# Editing an antibody Fv against a ubiquitin-like domain-containing protein

The target is a ubiquitin-like domain-containing protein from Stramenopiles.

Target sequence: MQNHSQLRSTMSDETPNDAANAGGEKKAEAITIRVKDQSGEETFFKVKPNTKMEKIFSAYAQRKGVPVSALRFLLDGTRISGDQTPKMLELEDQDQIDCALEQVGGF

Starting Fv, numbered sequentially along each chain: VH: QVQLQQWGAGLLKPSETLSLTCAVYGGSFSWVVLSWIRQPPGKGLEWIGEILDGGETNYNPSLKSRVTMSVDTSKNQFSLKVSSVTAADTAVYFCARISKGLDLTAVWGKGTTVTVSS VL: QSVLTQPPSASGTPGQRVSISCSGSSSNIGAKYVWWYQQLPGTAPKLLIFDNNERPSGVPDRFSGSKSGTSASLAISGLRSEDEADYYCAAWDDSINAGVFGTGTKVTVL

All complexes here are modeled, and their binding outcomes are predictions rather than measurements.

## Valine at heavy 100

If valine is engineered in place of heavy Lys100, the target is predicted to find the binder a looser partner. Neither version docks convincingly, so contacts cannot explain the difference. The starting design remains the current lead.

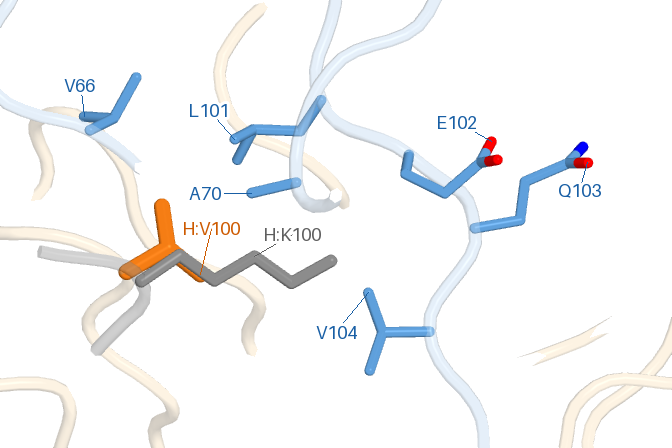
Valine (orange) in place of heavy Lys100 (gray), with target Val66, Ala70 and Leu101 to Val104 (blue). Here and below, any dashes link polar atoms that lie close in one sampled model; some don't hold up in repeat predictions, and the text doesn't count them.

## Asparagine at light 33

Asparagine in place of light Tyr33 is expected to improve binding. A defined pose appears, with this CDR-L1 residue making a backbone-to-backbone hydrogen bond to target Val104. The smaller side chain may let the main chains approach. This mutant becomes the current lead.

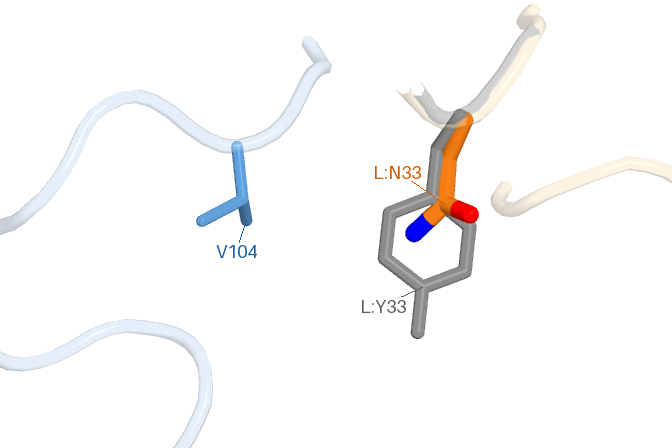
Asparagine in place of light Tyr33 beside target Val104, with the old binder overlaid on the new pose.

## Heavy Arg55 and Lys101, light Phe100

Arginine in place of heavy Gly55, lysine in place of heavy Gly101 and phenylalanine in place of light Val100: the predicted effect on binding is favorable.

Heavy Arg55 lies against target Gln38 and hydrogen-bonds to its backbone, where glycine had no lasting contact. Heavy Lys101, like its predecessor, only grazes the region around target Gly65, and light position 100 loses a faint contact with target Phe107. Elsewhere, heavy Trp31 gains packing with target Tyr60, and light Trp92 with target Gly105. Arginine plausibly contributes, but this mutant isolates nothing. All three edits carry forward.

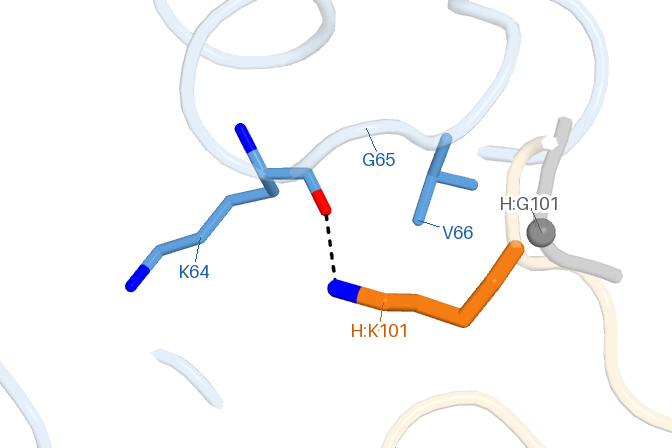
Lysine in place of heavy Gly101, with target Lys64, Gly65 and Val66.

## Serine at light 32

With serine in place of light Lys32, the target is predicted to find a looser partner. Lysine hydrogen-bonds to the backbone of target Gln103 and rests against Val104; serine seems too short for either. Light Asn33 and Tyr37 also lose their bonds to the target backbone, and new heavy-chain contacts with target Gly106 apparently do not compensate. Lysine stays.

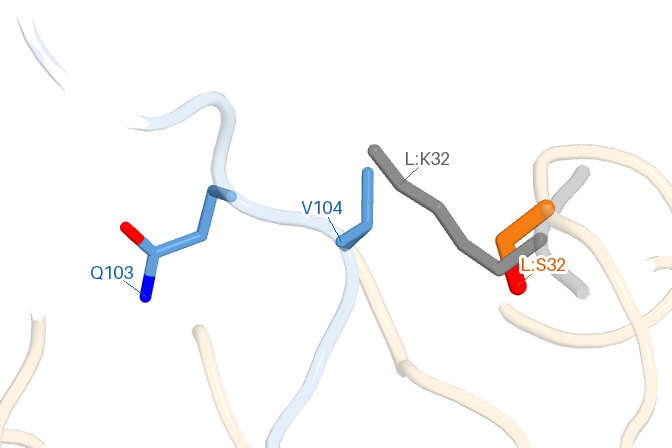
Serine in place of light Lys32, with target Gln103 and Val104.

## Isoleucine at heavy 55

Isoleucine in place of heavy Arg55 is expected to weaken binding. It still meets target Gln38, but a hydrocarbon side chain cannot donate arginine's hydrogen bond. The bonds from heavy Glu50 and light Lys32 to target Gln103 also disappear, suggesting that packing alone is not enough. Arginine stays.

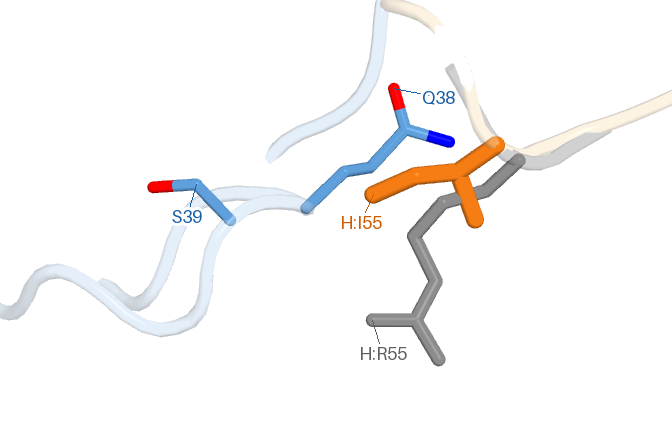
Isoleucine in place of heavy Arg55, with target Gln38 and Ser39.

## Heavy Ile33, Gly55 and Leu101

On the heavy chain, isoleucine in place of Val33, glycine in place of Arg55 and leucine in place of Lys101: the predicted effect is strongly unfavorable. No reliable pose remains. Losing arginine's hold on target Gln38 may contribute, since the other replaced residues made only marginal contacts, but the effects cannot be separated. The current lead stands.

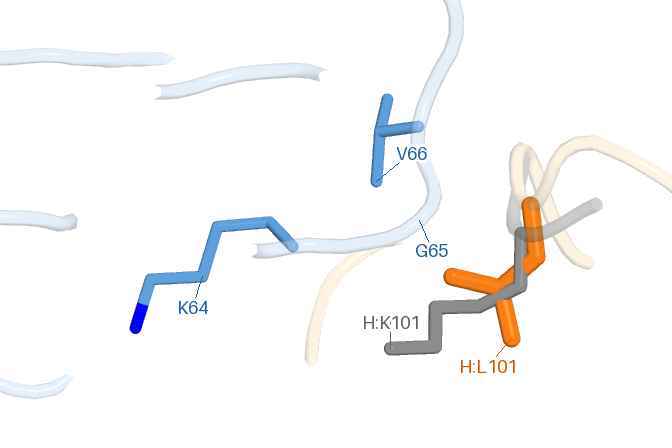
Leucine in place of heavy Lys101, with target Lys64, Gly65 and Val66.

## Heavy His31, Ser52 and Ser101, light His92

With histidine in place of both heavy Trp31 and light Trp92, and serine in place of both heavy Leu52 and Lys101, the target is predicted to find a far looser partner. Docking becomes uncertain. In the current lead, heavy Trp31 covers a largely nonpolar patch including target Tyr60, Val66, Leu71 and Leu101, while light Trp92 lies against target Gln103 and Gly105. Smaller, more polar histidines probably cover these surfaces poorly, though the serines may matter too. None is kept.

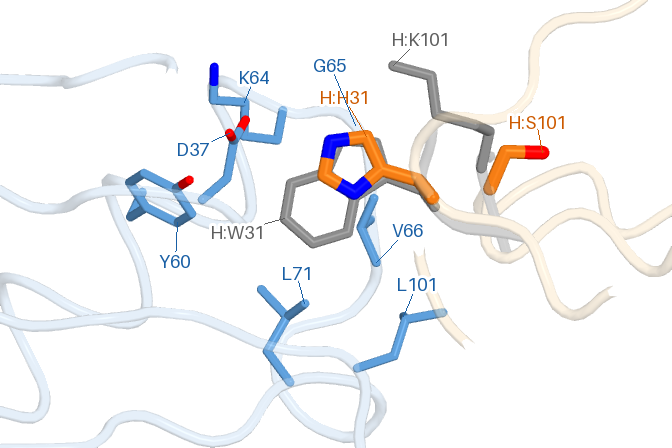
Histidine in place of heavy Trp31 and serine in place of heavy Lys101, overlaid on the earlier pose with target Tyr60, Lys64, Val66 and Leu71.

## Glutamate at light 32

Glutamate in place of light Lys32 is expected to weaken binding greatly. It cannot donate lysine's hydrogen bond to the backbone of target Gln103 and only brushes Val104. As with serine, neighboring light Asn33 loses its backbone bond. Together, the two mutants suggest a need for both reach and a donor. Lysine stays.

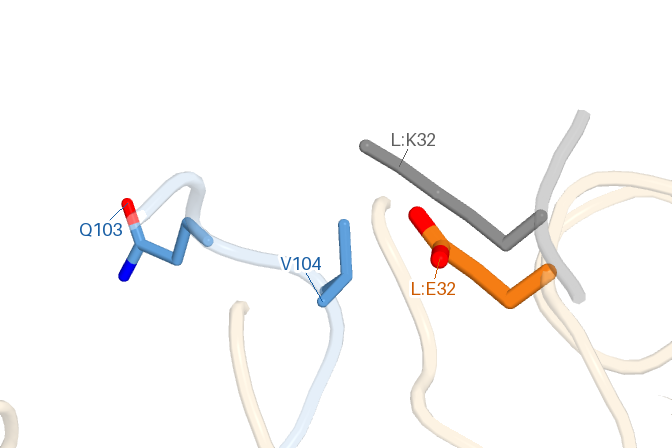
Glutamate in place of light Lys32, with target Gln103 and Val104.

## Glycine at heavy 53

Glycine in place of heavy Asp53: the predicted effect on binding is favorable. Contact with target Gln38 and Leu101 actually fades at this CDR-H2 position, while heavy Leu102 gains packing with target Val66. Removing a carboxylate from beside a leucine may spare the cost of stripping water from a charge. This mutant becomes the current lead.

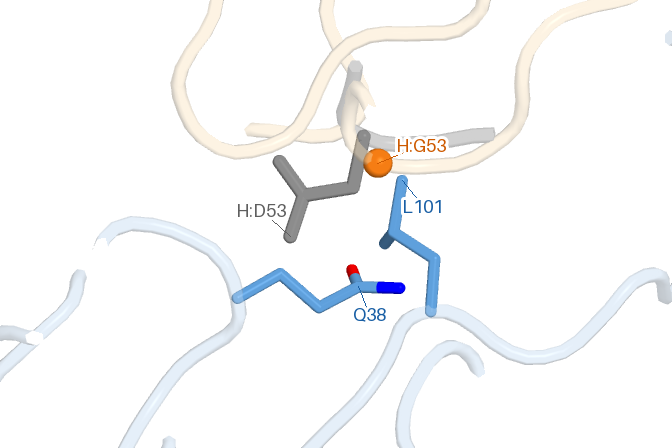
Glycine in place of heavy Asp53, with target Gln38 and Leu101.

## Heavy Ile33, Tyr100 and Pro103, light Glu30

If the binder takes isoleucine in place of heavy Val33, tyrosine in place of heavy Lys100, proline in place of heavy Asp103 and glutamate in place of light Gly30, the target is predicted to find it a tighter partner.

In CDR-H3, lysine touched target Leu101 and bonded to the backbone of Phe107. Tyrosine gives up that bond but spreads over target Pro67, Ala70, Leu101 and Val104, a nonpolar surface suited to a ring. Heavy Leu52 gains contact with target Glu102 and Gln103. Heavy position 33 stays peripheral, and the other two edited sites make no persistent contact. Tyrosine offers the clearest explanation, but the gain belongs to the group, which carries forward.

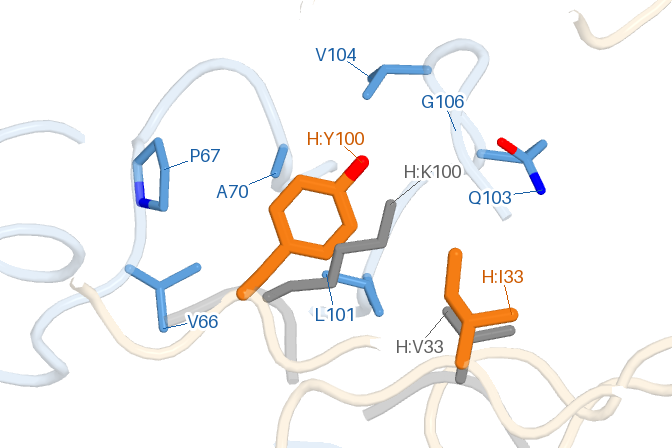
Tyrosine in place of heavy Lys100 and isoleucine in place of heavy Val33, with target Pro67, Ala70, Leu101 and Val104.

## Heavy Thr35, Pro53 and Ala100, light His33

Threonine in place of heavy Ser35, proline in place of heavy Gly53, alanine in place of heavy Tyr100 and histidine in place of light Asn33 are expected to weaken binding greatly. Alanine merely skims the surface tyrosine covered, histidine loses the backbone bond to target Val104, and threonine loses a faint touch on target Phe107. Proline's new contacts with target Gln38 and Leu101 apparently cannot offset these losses. The current lead stands.

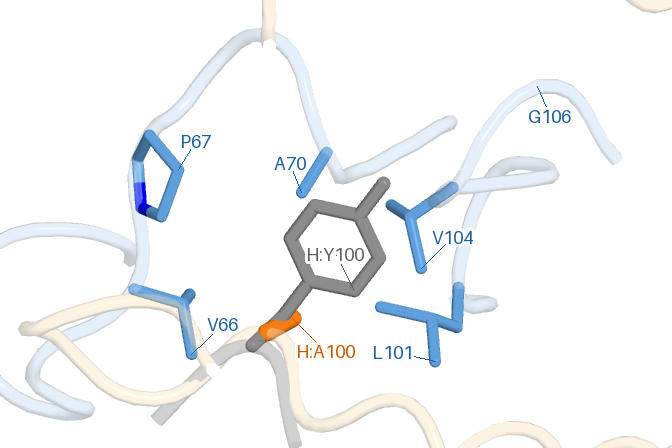
Alanine in place of heavy Tyr100, with target Pro67, Ala70, Leu101 and Val104.

## Glycine at light 91

Glycine in place of light Ala91: the predicted effect is roughly neutral. Both residues only graze target Gly105 and Phe107, so the methyl group seems dispensable. Light Trp92 loses its backbone bond to target Gly105 without evident cost. The edit is not kept.

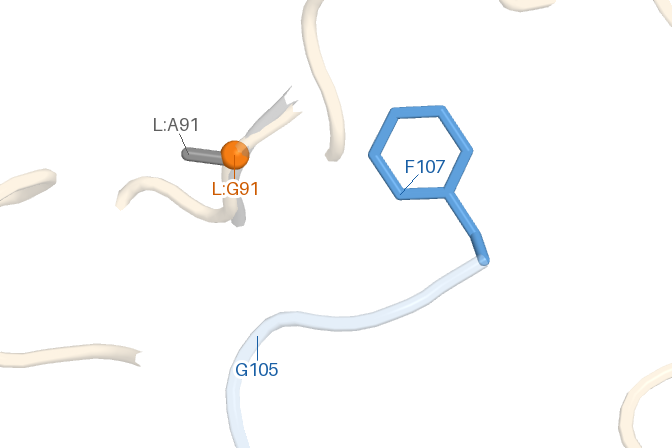
Glycine in place of light Ala91, with target Gly105 and Phe107.

## Heavy Asn52 and Ile100, light Val100

With asparagine in place of heavy Leu52, isoleucine in place of heavy Tyr100 and valine in place of light Phe100, the target is predicted to find a far looser partner. The binder shifts position. Asparagine bonds to target Gln38 but gives up Glu102 and Gln103; isoleucine meets target Val66 but loses Pro67 and Val104. Valine makes no stable contact. Poorer fit at the heavy positions is a plausible cause. The current lead stands.

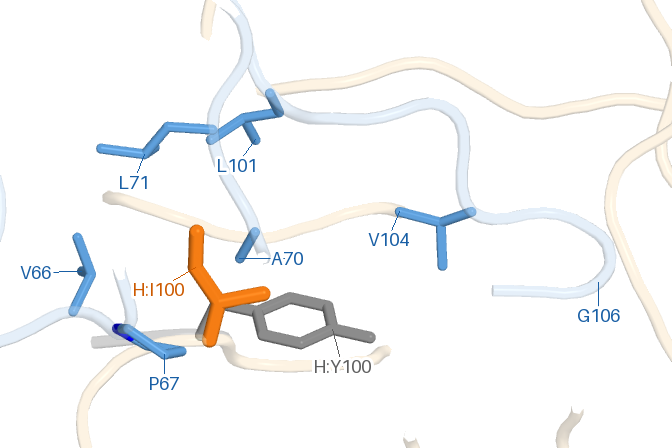
Isoleucine in place of heavy Tyr100, with target Val66, Pro67, Ala70, Leu101 and Val104.

## Valine at light 100

Valine in place of light Phe100, alone, is expected to leave binding about as is. Either residue just brushes target Phe107, which points toward the heavy-chain edits as the source of the preceding loss. Phenylalanine stays.

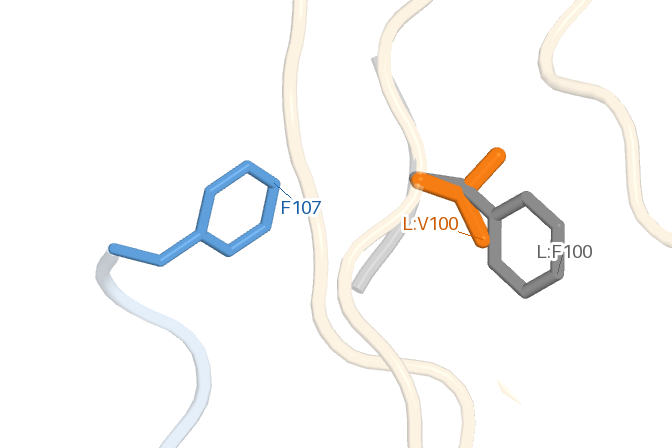
Valine in place of light Phe100, with target Phe107.

## Heavy Phe31 and Leu100, light Ala94

Phenylalanine in place of heavy Trp31, leucine in place of heavy Tyr100 and alanine in place of light Asp94: the predicted effect is unfavorable. Phenylalanine keeps target Lys64, Val66 and Leu71 but loses Asp37, Tyr60, Cys99 and Leu101. Leucine retains only target Leu101, and light position 94 has no regular contact either way. Hydrophobicity without breadth seems insufficient. None is kept.

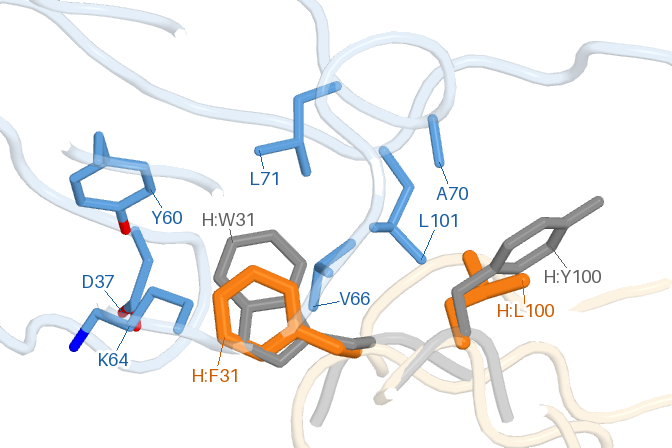
Phenylalanine in place of heavy Trp31 and leucine in place of heavy Tyr100, with target Tyr60, Val66, Leu71 and Leu101.

## Lysine at heavy 52

If lysine is engineered in place of heavy Leu52, the target is predicted to find a looser partner. Lysine preserves packing with target Leu101 and Gln103 and adds a hydrogen bond to the latter, but brings positive charge near target Arg72. Repulsion, along with contacts lost elsewhere, probably outweighs the new bond. Leucine stays.

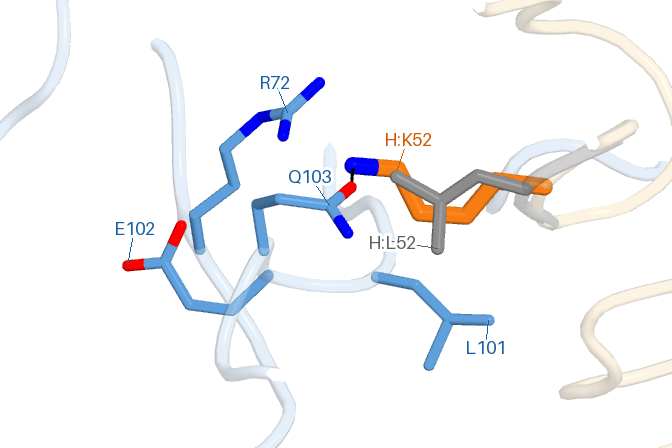
Lysine in place of heavy Leu52, with target Arg72, Leu101, Glu102 and Gln103.

## What the predictions favor

The best design carries heavy Ile33, Gly53, Arg55, Tyr100, Lys101 and Pro103, with light Glu30, Asn33 and Phe100. It has a confidently modeled interface and is predicted to bind far better than the start.

Final sequence: VH: QVQLQQWGAGLLKPSETLSLTCAVYGGSFSWVILSWIRQPPGKGLEWIGEILGGRETNYNPSLKSRVTMSVDTSKNQFSLKVSSVTAADTAVYFCARISYKLPLTAVWGKGTTVTVSS VL: QSVLTQPPSASGTPGQRVSISCSGSSSNIEAKNVWWYQQLPGTAPKLLIFDNNERPSGVPDRFSGSKSGTSASLAISGLRSEDEADYYCAAWDDSINAGFFGTGTKVTVL

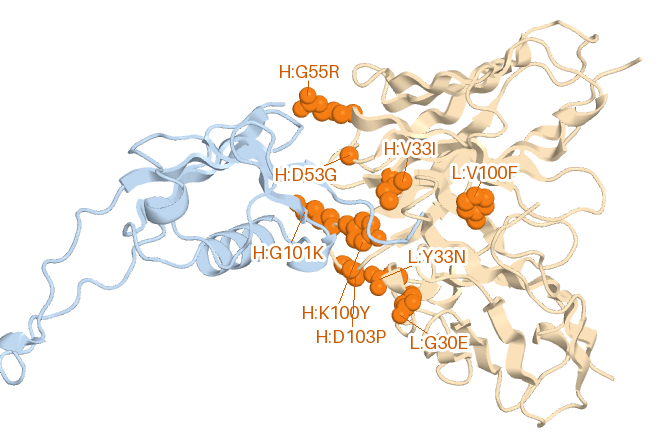
The final complex, with the target pale blue, the binder pale orange and changed side chains as orange spheres.

The predictions favor broad aromatics, heavy Trp31 and Tyr100, over the nonpolar surface around target Leu101, although the smaller replacements for these rings come only alongside other edits.

The target's C-terminal tail calls for hydrogen bonds to its backbone: a long donor at light 32 and a compact asparagine at light 33, supported by light Tyr37 and Trp92. Its terminal Phe107 sits among nonpolar heavy Trp47 and Ile98 and light Ala90 and Phe101.

In heavy CDR-H2, the favored pattern is leucine at 52, glycine at 53 and arginine at 55, with Glu50 bonding to target Gln103 and heavy Glu56 forming a salt bridge with target Arg72.

The predictions argue against shrinking the aromatic anchors, a short or acidic residue at light 32, aspartate at heavy 53, losing the donor at heavy 55, and positive charge beside target Arg72.